# Shaping a nanobody against a Bacillota acyl carrier protein

The surface this nanobody covers on its target, an acyl carrier protein from Bacillota, is made of helical stretches and neighbouring loops. Isoleucines and a leucine give it an oily character, while an aspartate, a serine and a tyrosine offer polar groups near the start of a helix.

The target sequence: MEIKEKIREILVNTIEGLKGKNLKYDEQLITTGYIDSYEIIQLMEVFENEFFVKIDIEKISLSNFETIDAMSTLILEMKGESHE

The starting nanobody: QVQLVESGGGLVQPGGSLRLSCAASGFPISFLDGYWVRQAPGKGPEWLSHMDYLTGDTKYTDSVKGRFTISRDNAKNTLYLQMNSLKPDDTAVYYCVALLGRSRPIYYWGQGTQVTVSS

Residues are numbered sequentially along each chain, not by an antibody scheme. The binder begins with all three of its binding loops on the target: CDR1 through Phe27 and Phe31, CDR2 through Tyr53 and Leu54, and CDR3 through Leu100 to Arg104 and Ile106.

All structures and outcomes here come from computation, and none has been measured by experiment. Each variant is made from the best design so far, called the reference, and compared with it. Every swap is in the binder.

## 1. Glutamate in place of Gly101

How does binding shift, if at all, with glutamate in place of Gly101? It is predicted to shift sharply downward, so the starting design remains the reference.

This CDR3 glycine hydrogen-bonds through its backbone to the target's Ser37. With glutamate, the binder cannot be placed reliably, so its new contacts are unknown. A backbone that approaches so closely may leave no room for a side chain, particularly an acidic one near the target's Asp36.

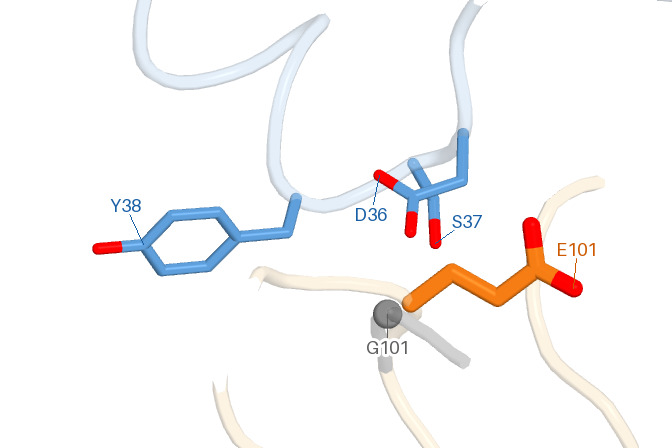
Glutamate (orange) in place of Gly101 (gray), laid onto the reference pose, with the target's Asp36, Ser37 and Tyr38 in blue. The close-ups each come from a single predicted structure, whose polar contacts are dashed; the text goes by what most predictions agree on, which may be fewer bonds.

## 2. Leucine in place of Phe31

Is the variant with leucine in place of Phe31 worse at binding than the reference? Yes, it is predicted to be worse, and it is set aside.

Phe31, in CDR1, rests against the target's Ser37, Ile40, Ile60, Ser61 and Leu62, and its backbone hydrogen-bonds to Ser37. The variant yields no trustworthy pose. Leucine is also hydrophobic, which suggests that the size and flat shape of the ring matter too.

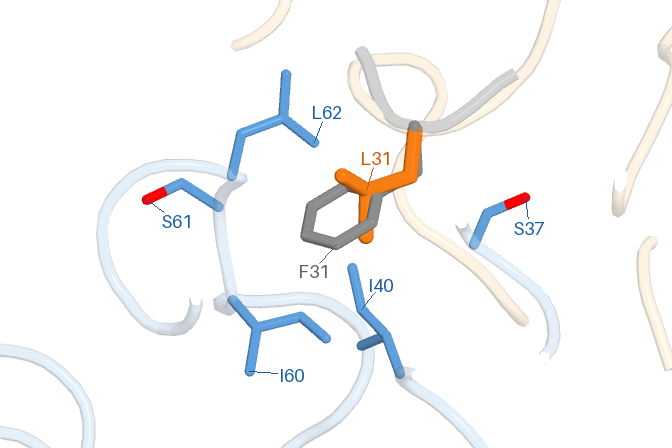
Leucine in place of Phe31, with the target's Ser37, Ile40, Ile60, Ser61 and Leu62.

## 3. Phenylalanine in place of Arg102

What does phenylalanine in place of Arg102 do to binding? It severely impairs predicted binding, and arginine stays.

Arg102, in CDR3, uses its backbone to hydrogen-bond to the target's Asp36. Phenylalanine could in principle do the same, yet the variant's placement is uncertain. Perhaps a large, wholly nonpolar ring is ill suited to this acidic spot.

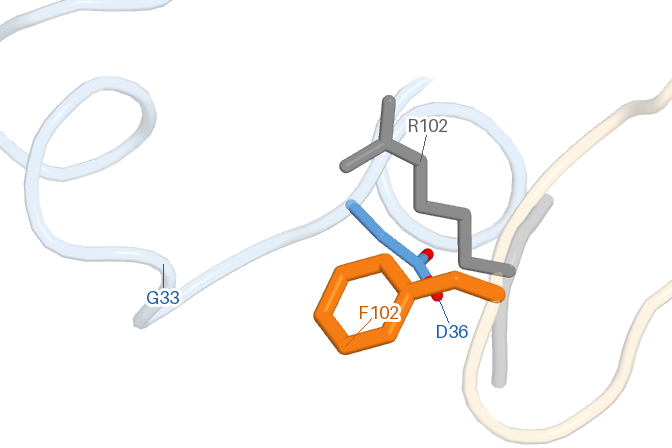
Phenylalanine in place of Arg102, with the target's Gly33 and Asp36.

## 4. Histidine in place of Arg102

With histidine in place of Arg102, does the nanobody bind more tightly or more loosely? Neither; it is expected to bind about as well, and the reference is unchanged.

Histidine preserves the backbone bond to the target's Asp36, and the binder's Leu100 picks up a contact with the target's Tyr38. Arginine itself thus seems dispensable, and a polar ring is tolerated where a nonpolar one is not.

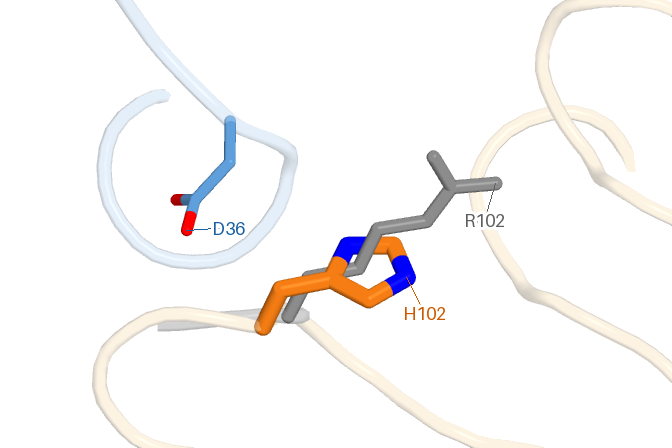
Histidine in place of Arg102, with the target's Asp36.

## 5. Valine in place of Leu54

Which way does binding move, if at all, with valine in place of Leu54? It moves upward in the prediction, and this variant becomes the reference.

Both residues at this CDR2 position lie against the target's Ile30. The shorter, beta-branched valine may fit more neatly or steady the loop, but the unchanged contact does not explain the gain.

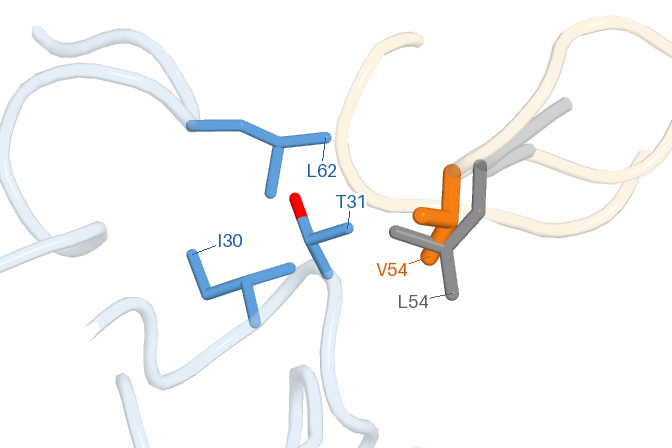
Valine in place of Leu54, with the target's Ile30, Thr31 and Leu62.

## 6. Alanine in place of Tyr53

Does alanine in place of Tyr53 make a worse binder than the reference? Yes, a far worse one by computation, so tyrosine stays.

In the current reference, this CDR2 tyrosine hydrogen-bonds to the backbone of the target's Ser37 and presses against both Ser37 and Leu62. Alanine has neither ring nor hydroxyl, and no dependable pose emerges. Losing packing and a polar anchor together is a likely cause.

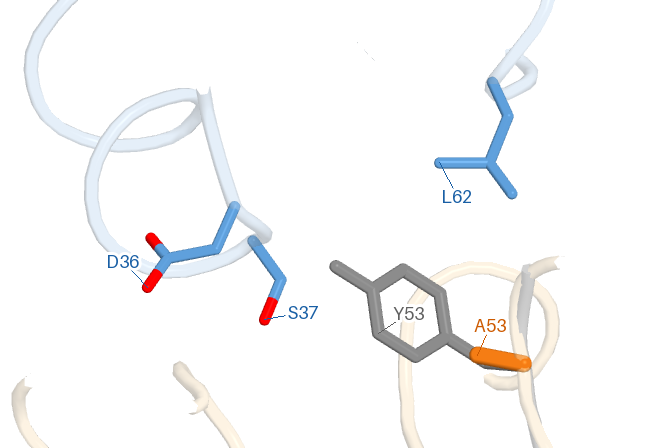
Alanine in place of Tyr53, with the target's Asp36, Ser37 and Leu62.

## 7. Phenylalanine in place of Leu32

What effect does phenylalanine in place of Leu32 have? It enhances modelled binding, and the swap is carried forward alongside Val54.

Neither residue at this CDR1 position keeps a consistent contact with the target. The larger ring might help support the loop that presents the binder's Phe31, though that is conjecture.

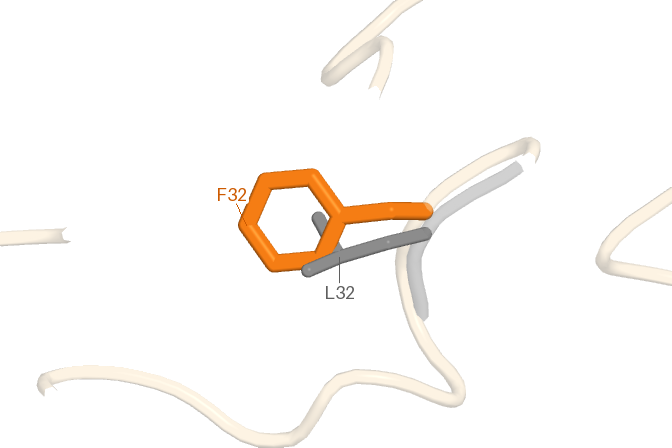
Phenylalanine in place of Leu32, with no target residue near enough to be drawn.

## 8. Serine in place of Phe31

Is the target held more tightly or more loosely with serine in place of Phe31? Much more loosely, the prediction says, and the swap is dropped.

In the reference, Phe31 meets the target's Ile40, Ile60, Ser61 and Leu62, with its backbone bonded to Ser37. The serine variant settles into no convincing arrangement. A small polar side chain presumably cannot cover this largely hydrophobic patch.

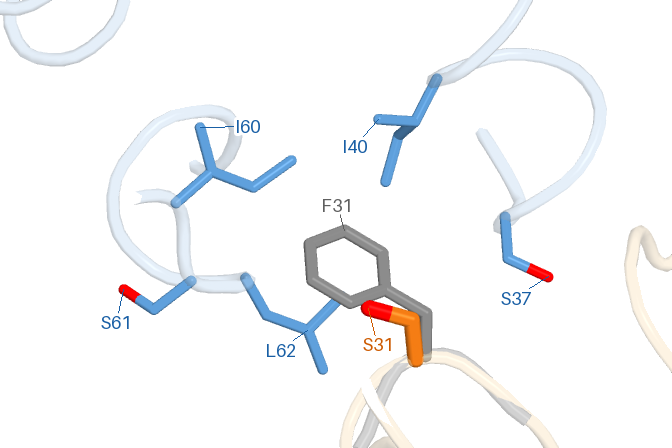
Serine in place of Phe31, laid onto the reference pose, with the target's Ser37, Ile40, Ile60, Ser61 and Leu62.

## 9. Tyrosine in place of Gly26

Does binding shift with tyrosine in place of Gly26? It is computed to shift upward, and Tyr26 joins the reference.

This CDR1 position only grazes the target's Ile57, before and after, so the contacts offer no explanation. Replacing a flexible glycine can restrict a loop's movement, which might help here.

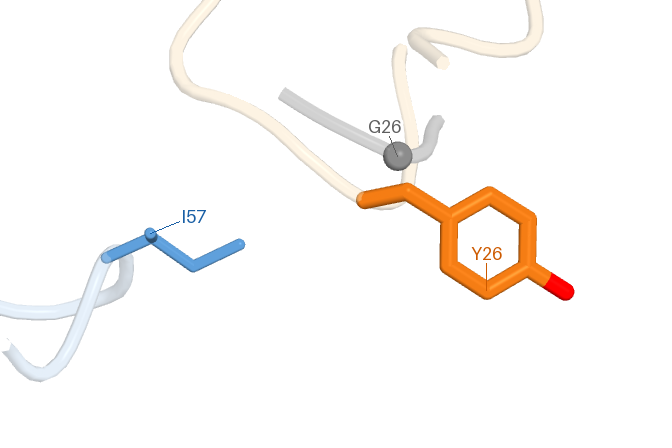
Tyrosine in place of Gly26, with the target's Ile57.

## 10. Swaps at Gly56, Leu99 and Ser103

Is binding worse with leucine in place of Gly56, alanine in place of Leu99 and arginine in place of Ser103? No, it is predicted to be better, and all three swaps are kept.

Position 56, in CDR2, has no lasting target contact either way. In CDR3, Ala99 gives up leucine's faint touch on the target's Ser37. Arg103 retains the backbone bond to the target's Asp36 and trades serine's side-chain bond to that residue for a salt bridge with the target's Glu39. The binder's Arg102 also comes to rest against Asp36.

The new charge pair is a plausible contributor, but no variant separates the three swaps, so none can take the credit.

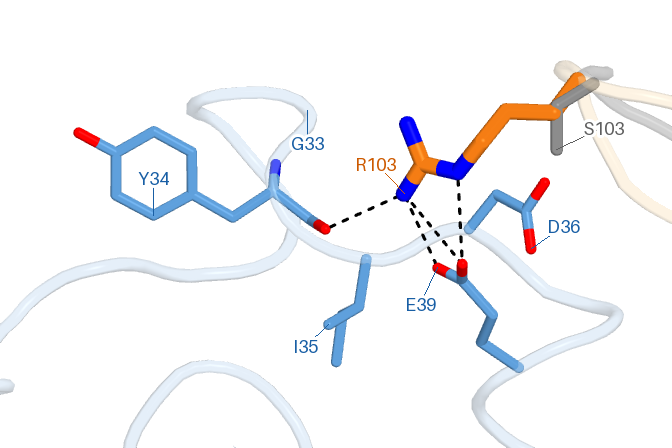
Arginine in place of Ser103, with the target's Gly33, Tyr34, Ile35, Asp36 and Glu39.

## 11. Glycine in place of Leu100

What happens to binding with glycine in place of Leu100? It is greatly impaired in the model, and leucine stays.

This CDR3 leucine lies across the target's Ser37, Tyr38 and Ile41. Glycine merely brushes Ser37, and the binder's Phe27 loses its contact with the target's Ile57. Removing the side chain probably uncovers part of the helix and loosens the neighbouring packing.

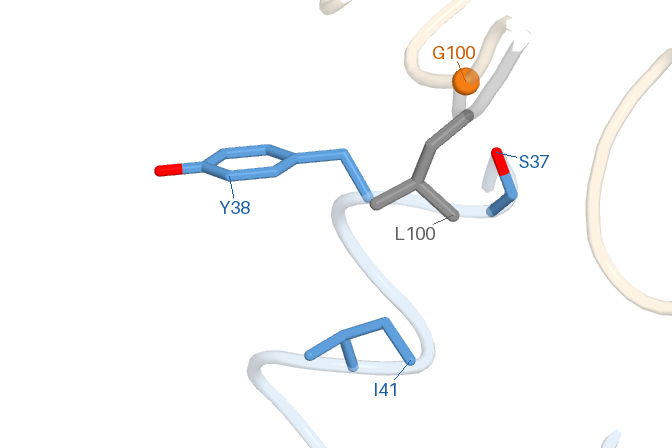
Glycine in place of Leu100, with the target's Ser37, Tyr38 and Ile41.

## 12. Swaps at Phe31, Tyr53 and Gly101

Is binding tighter or looser with isoleucine in place of Phe31, methionine in place of Tyr53 and glutamate in place of Gly101? It is predicted to be far looser, and none of the swaps is kept.

In the reference, each original residue hydrogen-bonds to the target's Ser37, and the patch under Phe31 now includes the target's Phe65. The variant's pose is too uncertain to interpret. Glutamate alone is very damaging in the first variant and may be enough here, but the share of each swap is unknown.

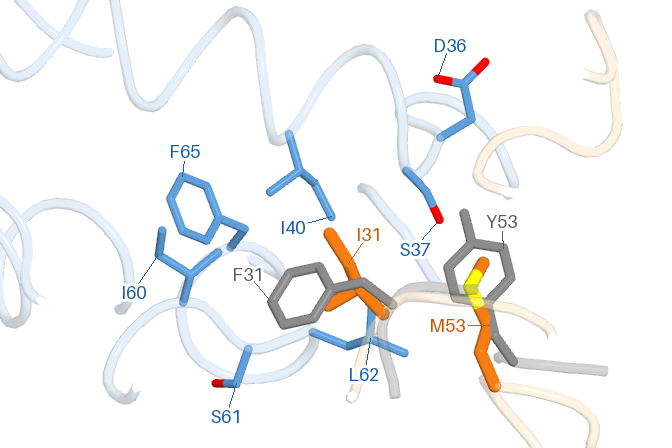
Isoleucine in place of Phe31 and methionine in place of Tyr53, with target residues including Ser37, Ile40, Leu62 and Phe65.

## 13. Tyrosine in place of Phe31

How does binding respond, if at all, to tyrosine in place of Phe31? Predicted binding falls steeply, and the reference stands.

The backbone bond to the target's Ser37 survives, as does contact with Leu62. However, the ring leaves the target's Ile40, Ile60, Ser61 and Phe65 for Met44 and Ile57, and the binder's Phe27 loses Met44. Burying a hydroxyl without a partner is costly, which may be why so small an addition displaces the ring.

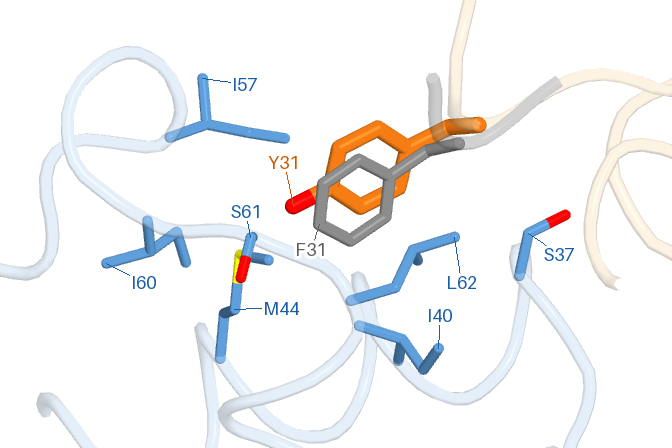
Tyrosine in place of Phe31, with target residues including Ser37, Ile40, Met44, Ile57 and Leu62.

## 14. Arginine in place of Leu100

Does the variant with arginine in place of Leu100 bind less well than the reference? Yes, much less well in the prediction, so it is discarded.

Arginine still reaches the target's Tyr38 and Ile41, but no longer Ser37, and the binder shifts on the target. Its Arg102 stops leaning on the target's Asp36, and its Arg103 loses the backbone bond there. A long, charged side chain on a partly oily surface seems to unseat the adjoining stretch of CDR3.

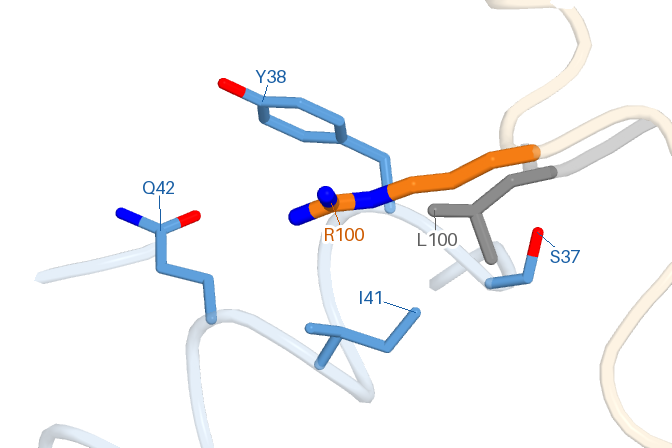
Arginine in place of Leu100, with the target's Ser37, Tyr38, Ile41 and Gln42.

## 15. Threonine in place of Phe27

What does threonine in place of Phe27 do to binding? It impairs computed binding, and phenylalanine is retained.

This CDR1 ring spans the target's Ile41, Met44 and Ile57, whereas threonine reaches only Ile57. Nearby, the binder's Pro28 gains contact with Ile57, and its Phe31 gains the target's Ser37 but loses Phe65. These adjustments apparently fail to replace the ring's hydrophobic coverage.

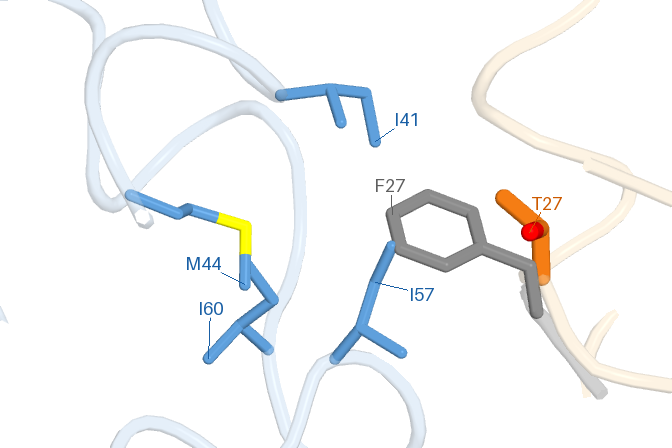
Threonine in place of Phe27, with the target's Ile41, Met44, Ile57 and Ile60.

## 16. Alanine in place of Ser30

Does alanine in place of Ser30 tighten or loosen binding? Neither; the two designs are predicted to be comparable, and the reference keeps serine.

Either residue at this CDR1 position only skims the target's Leu62, so the serine hydroxyl appears to contribute little.

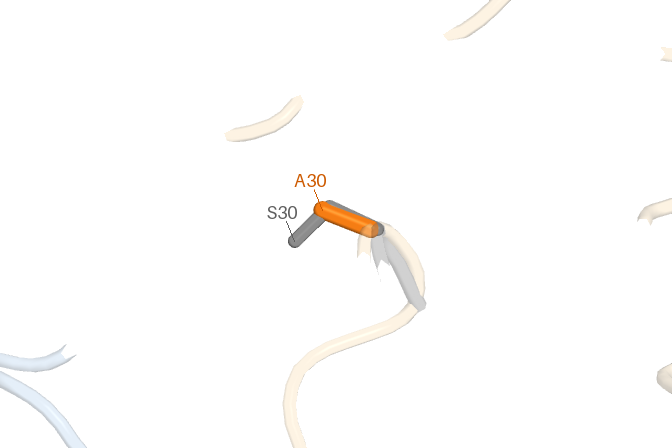
Alanine in place of Ser30, with no target residue close enough to be shown.

## 17. Methionine in place of Phe31

Where does binding go with methionine in place of Phe31? It is expected to go far downward, and the swap is not adopted.

Methionine keeps the backbone bond to the target's Ser37 and touches Ser37, Ile40, Ile41, Ile57 and Ile60. It gives up the target's Ser61, Leu62 and Phe65, and the binder's Phe27 again loses the target's Met44. A flexible chain finds other hydrophobic neighbours, but seemingly cannot reproduce the fit of the phenyl ring.

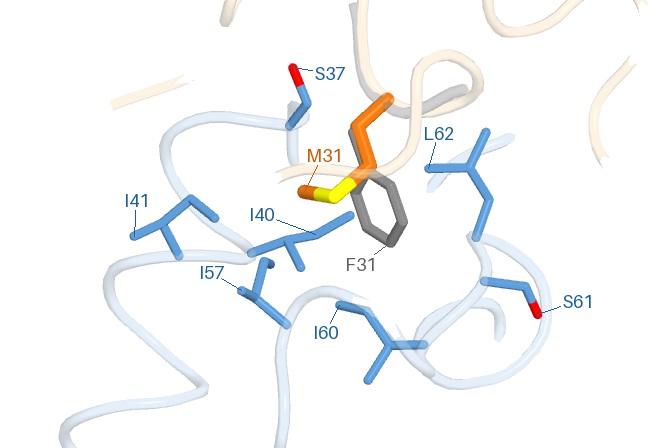
Methionine in place of Phe31, with target residues including Ser37, Ile40, Ile41, Ile57 and Ile60.

## 18. Threonine in place of Tyr53

Is the variant with threonine in place of Tyr53 a poorer binder than the reference? Yes, far poorer as modelled, and tyrosine remains.

Threonine loses the hydrogen bond and packing with the target's Ser37 and scarcely reaches Leu62. The binder's Arg103 forms a salt bridge with the target's Asp36 but loses its backbone bond to it. The added charge pair does not appear to make up for those losses.

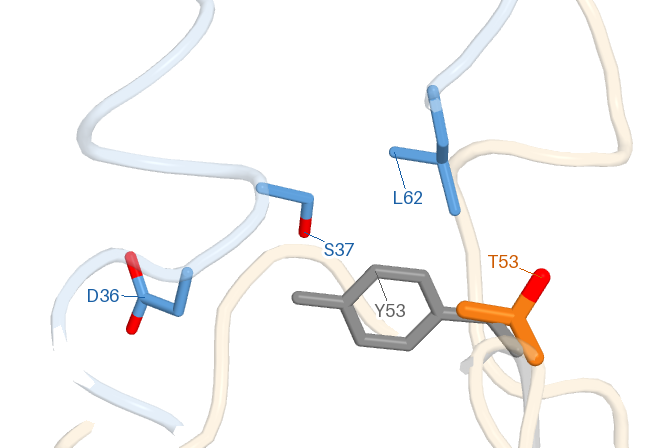
Threonine in place of Tyr53, with the target's Asp36, Ser37 and Leu62.

## 19. Serine in place of Tyr53

With serine in place of Tyr53, does the nanobody bind more tightly or more loosely? Far more loosely, according to the prediction, so the reference holds.

Serine also misses the target's Ser37 and makes only glancing contact with Leu62, while the binder's Arg103 again loses its backbone bond to the target's Asp36. A hydroxyl alone seems insufficient without the ring that carries it to the target.

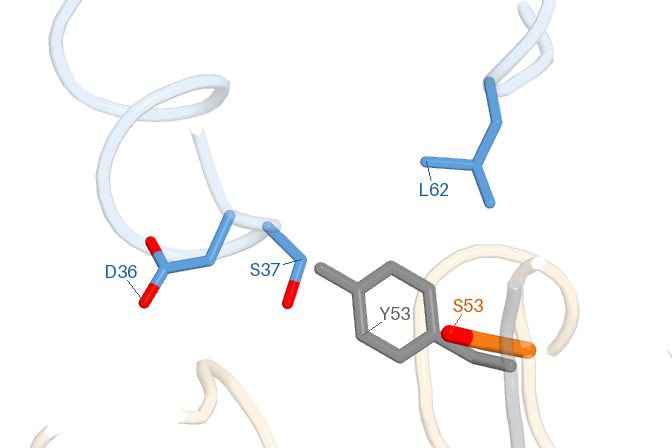
Serine in place of Tyr53, with the target's Asp36, Ser37 and Leu62.

## The resulting design

The best design overall is variant 10, which is predicted to bind far better than the starting nanobody and has a confidently modelled interface. It differs from the start by Tyr26, Phe32, Val54, Leu56, Ala99 and Arg103.

Its sequence: QVQLVESGGGLVQPGGSLRLSCAASYFPISFFDGYWVRQAPGKGPEWLSHMDYVTLDTKYTDSVKGRFTISRDNAKNTLYLQMNSLKPDDTAVYYCVAALGRRRPIYYWGQGTQVTVSS

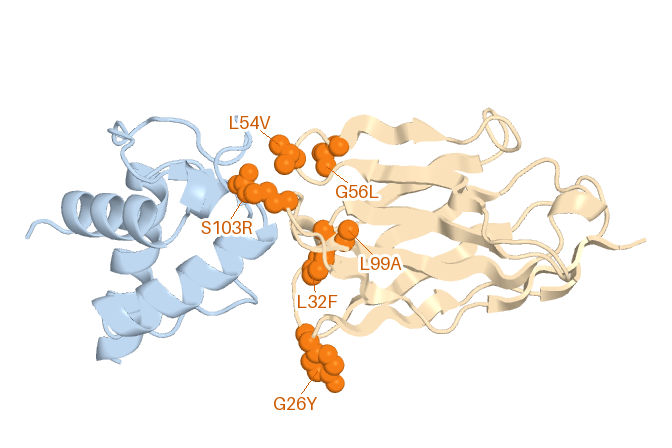
The whole final complex, with the target in pale blue, the binder in pale orange and the side chains that differ from the start as orange spheres.

## What this target wants from a binder

The predictions favor aromatic cover for the target's hydrophobic surface. That means phenylalanine at binder position 31, against the target's Ile40, Ile60, Leu62 and Phe65, and another at 27, across its Ile41, Met44 and Ile57. They also favor tyrosine at binder position 53, reaching the backbone of the target's Ser37, and valine over leucine at 54.

In CDR3, they favor leucine at 100, glycine at 101 and polar or basic residues at 102 and 103, with the loop's backbone bonded to the target's Asp36 and Ser37. In the best design, the binder's Ile106 rests on the target's Tyr38, and its Arg103 pairs with the target's Glu39, though that swap is never tested alone. Positions with little or no contact also deserve attention, since aromatic residues at the binder's 26 and 32 each improve predicted binding.

The predictions argue against small side chains at binder positions 27, 53 and 100, arginine at 100, glutamate at 101 and phenylalanine at 102. At 31, even seemingly mild replacements such as leucine, methionine and tyrosine are disfavored.